Nanobody changes at the surface of a PHD-type domain protein

The target is a PHD-type domain-containing protein from Papilionoidea, possibly a single domain of it: MVKCINCPKHINKKNPGLQCSKCGKWLHASCASISIDQLTALSATEAVDWKCKACVGSQKPKRLSYIIPDPDEDDGKTSEAEGSITAASGRTMDNKMLQLVLQQLRTEIRNIIREELQQALKFYSDKIDEYSVKINNYETNVKTLEKQCIDLKNNLKILILNVVY

The starting binder is a nanobody (VHH): QVQLQESGGGLVQAGGSLRLSCAASGRSIRTLLLGWYRQAPGKERELVATITSGGITNYADSVRGRFTIARDNAKNTVYLQMNSLNPEDTAVYYCNAEPDHPRIMIDLQYWGQGTQVTVSS

Residues are numbered sequentially along each chain, not by an antibody scheme. All structures and outcomes here are computed rather than measured, so read every effect on binding as a prediction.

The site includes a target strand (G17 to Q19), nearby V2, I11, N12, K13 and W26, and a helix around L39 to A44 that leads into a loop (T45 to V48). The starting binder's CDR3 pairs with the strand through the backbones of R103 and M105, while its I104 and I106 lie against the helix. In CDR1, R27 and T31 hydrogen bond to target S43. Salt bridges join binder R30 to target E46 and binder E98 to target K13. Each mutant is made from, and compared with, the best design so far, called the incumbent.

1. I106->H is strongly disfavored by the calculation. The isoleucine rests against target P16, L39 and T40, whereas the mutant has no reliably modelled position on the target. A polar, flat ring probably suits this largely nonpolar patch poorly.

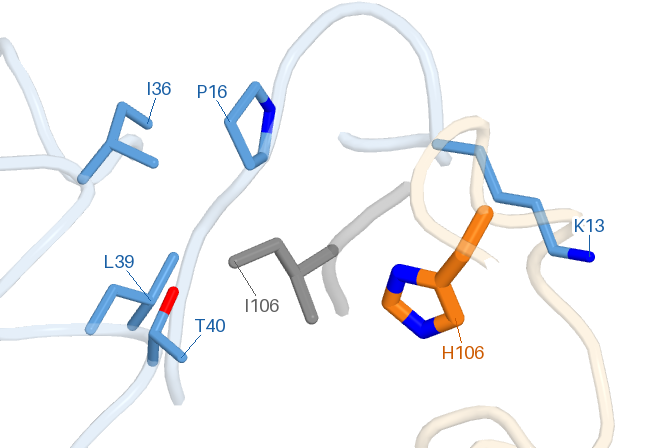
I106->H overlaid on the earlier pose near target P16, L39 and T40, with the old side chain gray, the new one orange and target residues blue. Here and below, any dashes link polar atoms that lie close in one sampled model; the description keeps to bonds found in a majority of the models.

2. With R27->L, the modelled interaction gets weaker. This CDR1 arginine hydrogen bonds to target S43, including its backbone, and lies against S43 and A44. Leucine keeps no consistent contact, plausibly because it is shorter and its side chain cannot hydrogen bond.

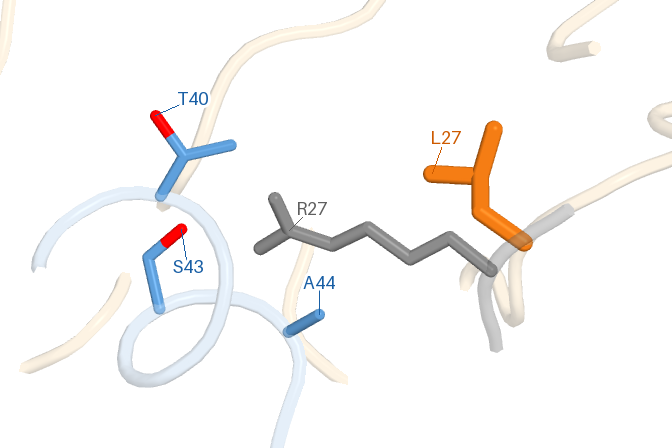
R27->L beside target T40, S43 and A44.

3. R27->L + M105->F is less likely to bind, by the model. The bonds from position 27 to target S43 vanish again. Phenylalanine keeps methionine's contacts with target I11, N12, G17 and W26 but loses V2, and the binder shifts. Since R27->L is unfavorable alone, phenylalanine's own effect is unclear.

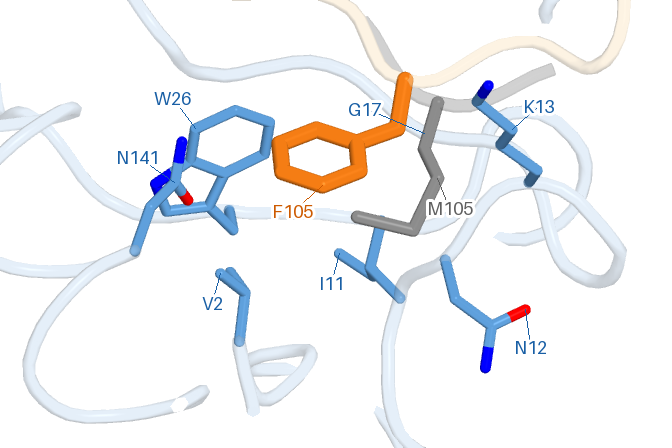
M105->F among target V2, I11, N12, G17 and W26.

4. R27->H + P102->T is predicted to be very damaging. The mutant cannot be placed with confidence. It gives up the arginine that bonds to target S43 and a CDR3 proline that only grazes target Q19 and W26. Proline may help shape the loop, but the two effects cannot be separated.

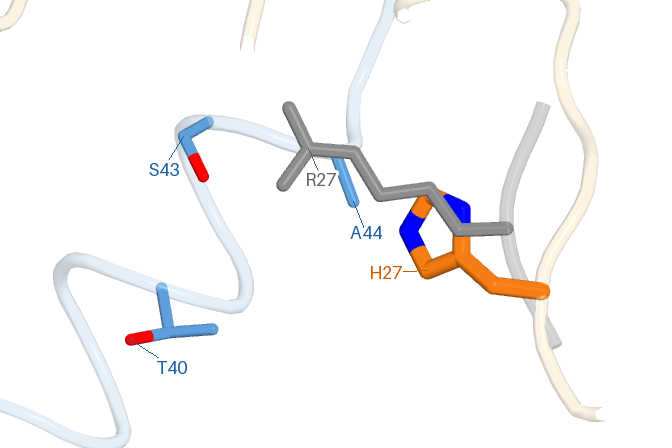
R27->H near target T40, S43 and A44.

5. P102->I + I106->D is computed to be highly unfavorable, and no dependable binding arrangement emerges. Aspartate would put a charge where isoleucine meets target P16 and L39, and stripping water from a charge is costly. Losing the proline's rigidity may also contribute.

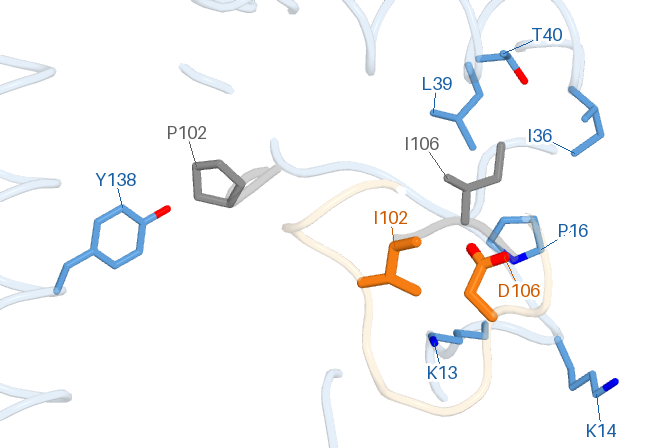
P102->I + I106->D overlaid on the earlier pose, with target K13, P16, I36, L39 and T40.

6. E98->D makes the modelled interaction weaker. The salt bridge from this CDR3 position to target K13 survives, but the binder moves, and its I106 loses target T40 while gaining a backbone hydrogen bond to K13. Aspartate is one carbon shorter, so keeping the bridge may pull the loop into a poorer fit.

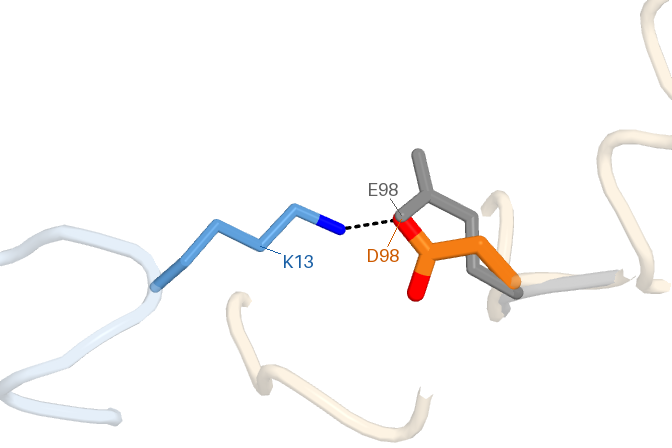
E98->D and target K13, with the old binder superimposed on the new pose.

7. I56->T + M105->I is favored by the calculation and becomes the incumbent. Isoleucine retains the contacts with target V2, I11, N12 and W26 and the backbone bond to G17, and it also reaches K13. A stiffer, branched side chain may fit this mostly hydrophobic patch better. Position 56, in CDR2, makes no lasting contact before or after, so 105 is the likelier cause, though neither change is tested alone.

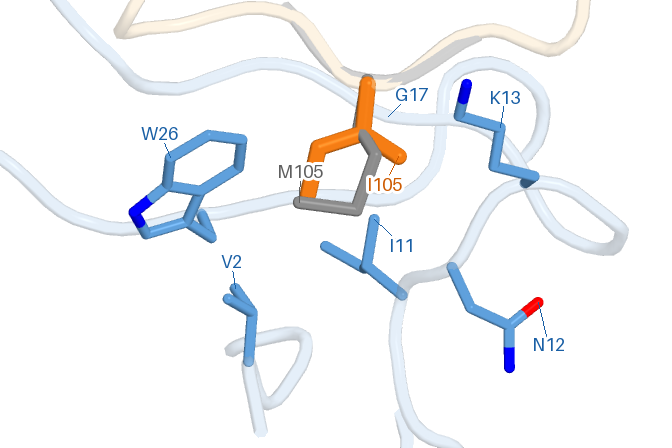
M105->I among target V2, I11, N12, K13, G17 and W26.

8. With P99->L, the modelled interaction gets stronger, and the change is carried forward. Proline at this CDR3 position only brushes target S43, while leucine sits against it. Binder H101 also recovers its starting hydrogen bond to the target T45 backbone, although some packing on target A44, K13 and T40 is lost. Leucine's reach and its freer backbone could both help seat the loop.

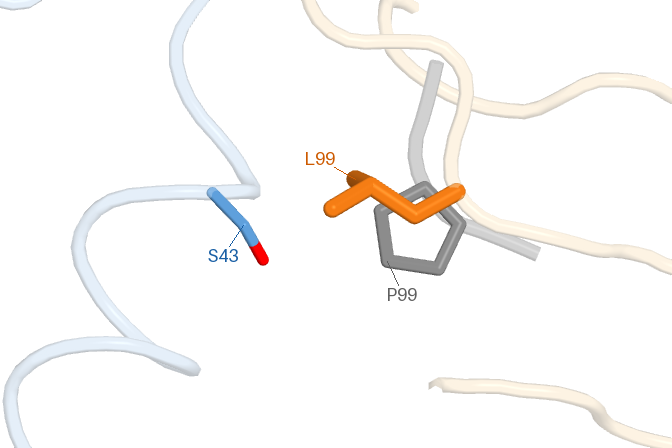
P99->L next to target S43.

9. R103->Q + I106->M is predicted to be advantageous, and both changes enter the incumbent. Glutamine keeps the backbone pairing with target Q19 and trades packing on that residue for packing on V48 and a hydrogen bond to its backbone. Methionine stays on target L39 and exchanges P16 for T40, keeping position 106 nonpolar. Either change, or both, could account for the gain.

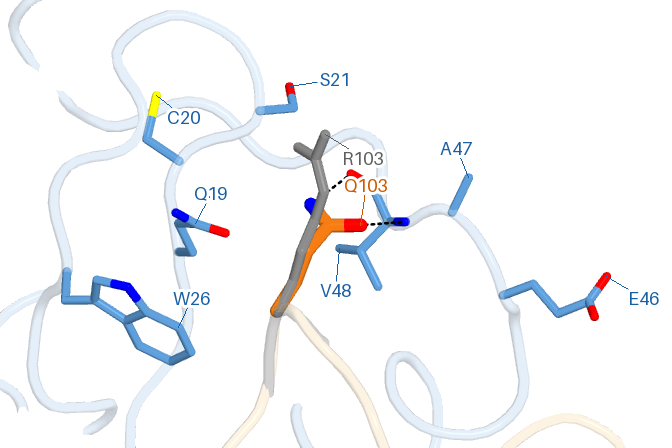
R103->Q with target Q19, S21, W26 and V48.

10. I105->L + D107->E is far less likely to bind, by the model. The binder shifts, and position 105 leaves the patch around target I11 and W26, loses its bond to G17 and merely skims target L117. Glutamate fails to keep aspartate's contact with target K13. Both changes preserve chemical character, which suggests that side-chain shape and length matter in this stretch.

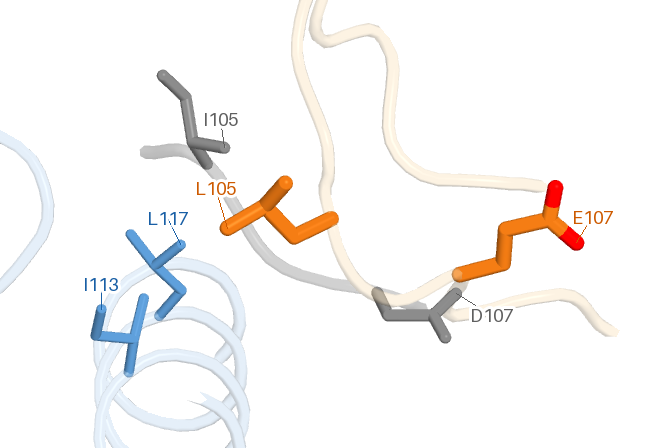
I105->L + D107->E with target I113 and L117, the old binder superimposed on the new pose.

11. L99->K is heavily disfavored by the calculation. Lysine replaces leucine's packing on target S43 with a hydrogen bond to its backbone, while binder T31 loses its own bond there. Binder H101 gains a bond to the target E46 backbone. The new bonds may not repay the lost contacts and the cost of confining a charge.

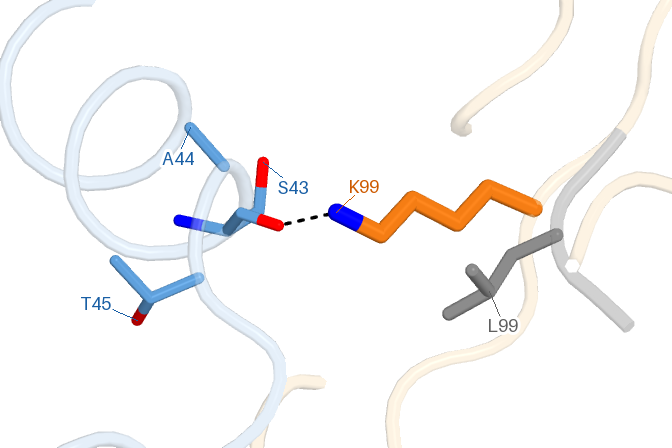
L99->K near target S43, A44 and T45, with the old binder superimposed on the new pose.

12. I105->G + D107->S is predicted to be severely damaging, leaving no credible docked position. Glycine removes the side chain that meets target V2, I11 and W26, and it probably loosens the backbone that pairs with G17. Serine removes a negative charge beside target K13. How the harm divides between them is unknown.

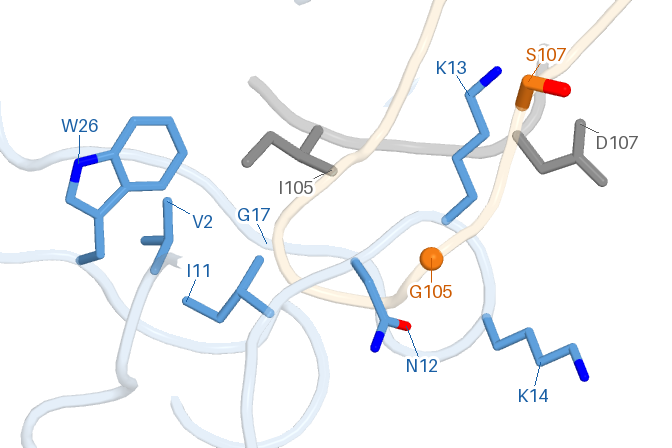
I105->G + D107->S overlaid on the earlier pose near target V2, I11, K13 and W26.

13. P102->G + I105->Q is computed to be very unfavorable. The model again cannot settle on a placement. Glutamine would bring a polar amide to the hydrophobic surface of target I11 and W26, and glycine in place of proline may leave CDR3 too flexible.

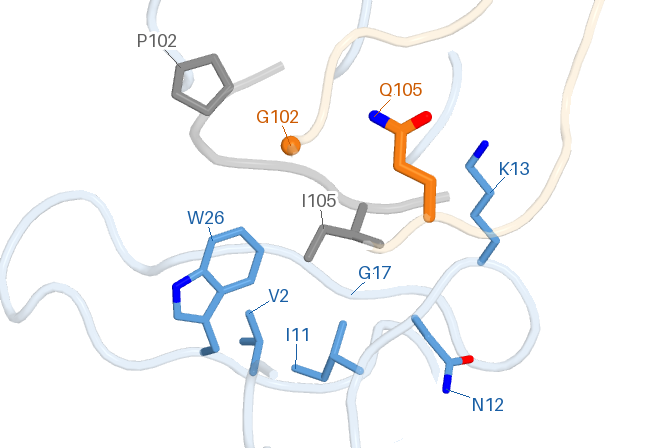
P102->G + I105->Q overlaid on the earlier pose near target V2, I11, G17 and W26.

14. With I105->L + Y110->D, the modelled interaction gets weaker. Leucine holds on to target I11, N12 and G17 but loses V2 and W26, suggesting that its branching fits less well than isoleucine's. Neither residue at CDR3 position 110 steadily touches the target, though an indirect effect remains possible.

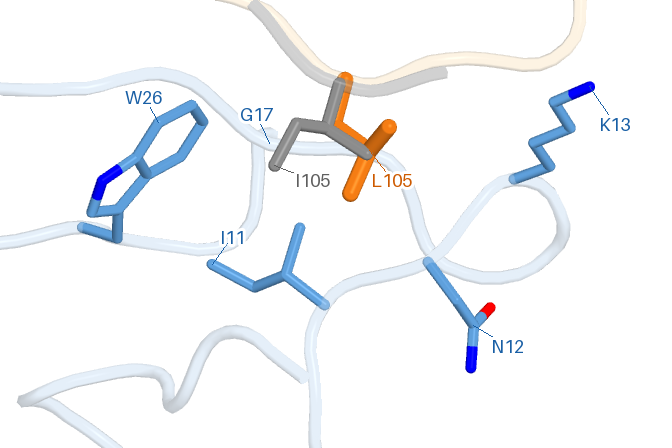
I105->L near target I11, N12, G17 and W26, with the old binder superimposed on the new pose.

15. T31->Q + Q103->N is disfavored by the calculation. In CDR1, glutamine still meets target E46 but lacks threonine's bond to the S43 backbone. Asparagine keeps the backbone pairing with target Q19 and adds a hydrogen bond to it, yet seems too short to reach V48. Either loss could explain the result.

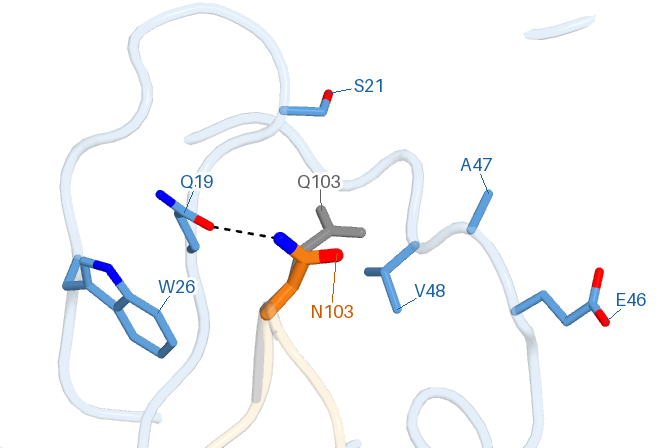
Q103->N with target Q19, S21, W26 and V48.

16. R27->L + S28->I is much less likely to bind, by the model. Leucine again forfeits the contacts with target S43 and A44, while binder position 28 only grazes A44 before and after. The drop is larger than for R27->L alone in the starting design, and the contacts do not show why.

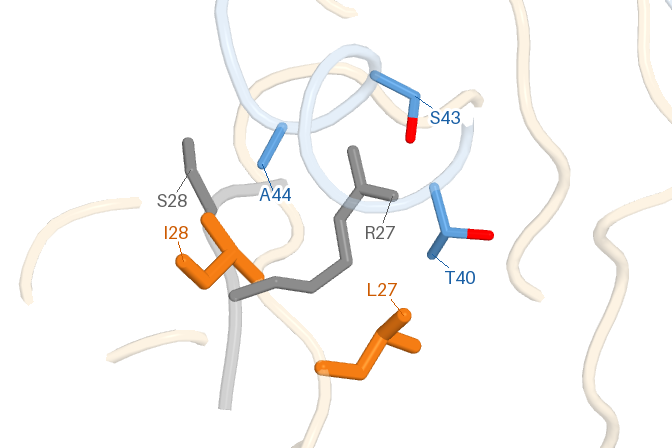
R27->L + S28->I beside target T40, S43 and A44.

17. L99->P, a return to the starting residue, is computed to be unfavorable. Proline does lie against target S43 here, but binder Q103 leaves target V48 and bonds to Q19 and S21 instead. Position 99 may therefore act partly by arranging the rest of CDR3.

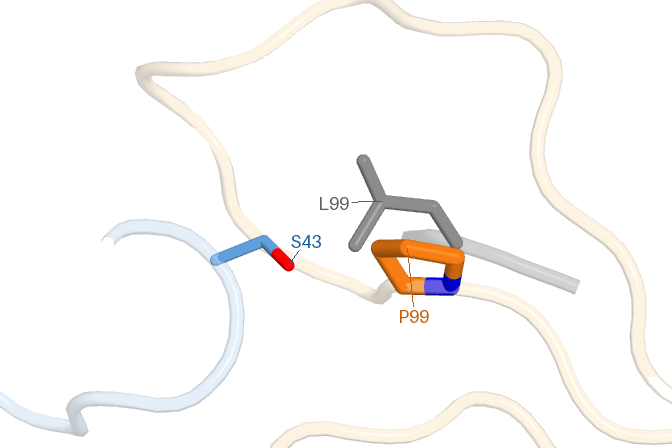
L99->P next to target S43.

18. R27->Y + L99->D is predicted to be highly damaging. Tyrosine reproduces arginine's contacts with target S43 and A44, but aspartate scarcely reaches S43. Gains elsewhere, including a salt bridge from binder R30 to target E46, do not compensate. Given L99->K, charge at 99 is the likelier culprit, although the tyrosine cannot be cleared.

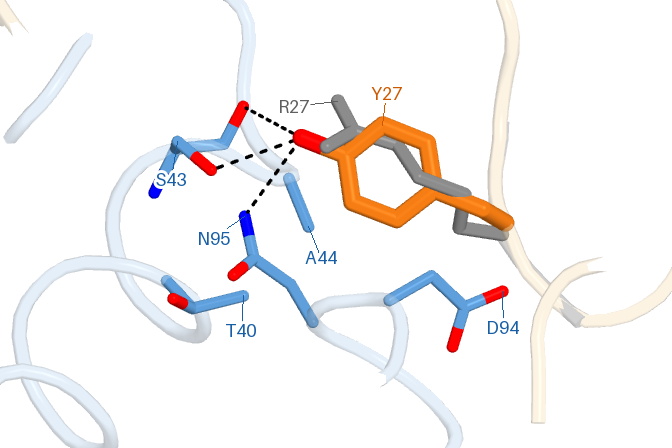
R27->Y near target T40, S43 and A44, with the old binder superimposed on the new pose.

The best design overall is mutant 9, which carries I56->T + P99->L + R103->Q + M105->I + I106->M. The calculation favors it greatly over the start and models its interface with confidence.

Its sequence is: QVQLQESGGGLVQAGGSLRLSCAASGRSIRTLLLGWYRQAPGKERELVATITSGGTTNYADSVRGRFTIARDNAKNTVYLQMNSLNPEDTAVYYCNAELDHPQIIMDLQYWGQGTQVTVSS

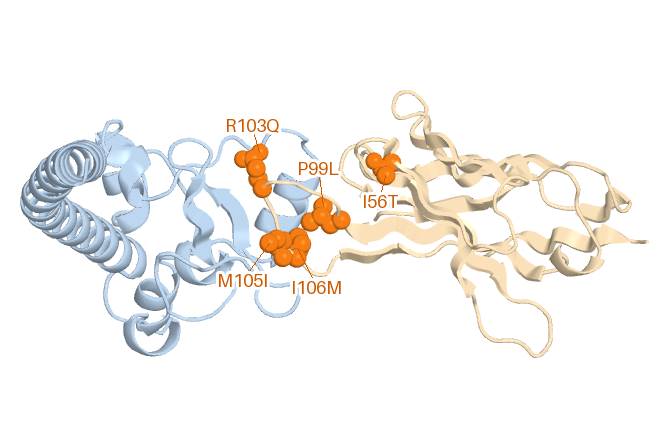
The whole final complex, with the target pale blue, the binder pale orange and side chains that differ from the start as orange spheres.

Against this target, the predictions favor a CDR3 that pairs its backbone with target G17 and Q19 and covers the neighboring surfaces with nonpolar side chains. In the preferred design, binder I105 meets target V2, I11 and W26, binder I104 and M106 lie on the helix around L39, and binder L99 rests on S43. Polar residues of suitable length surround this core: binder R27 and T31 bond to target S43, H101 to the target T45 backbone, Q103 to the target V48 backbone, and E98 to target K13. Single changes support the choices at binder positions 27, 98 and 99, while the evidence for Q103, I105 and M106 comes from paired changes.

On the binder, the predictions argue against charge at 99, polar or charged residues at 106, leucine at 27 and a shorter acid at 98. Less certainly, because the changes come in pairs, they also discourage replacing P102 or D107, shortening Q103, lengthening T31, and putting glycine, glutamine or even leucine at 105.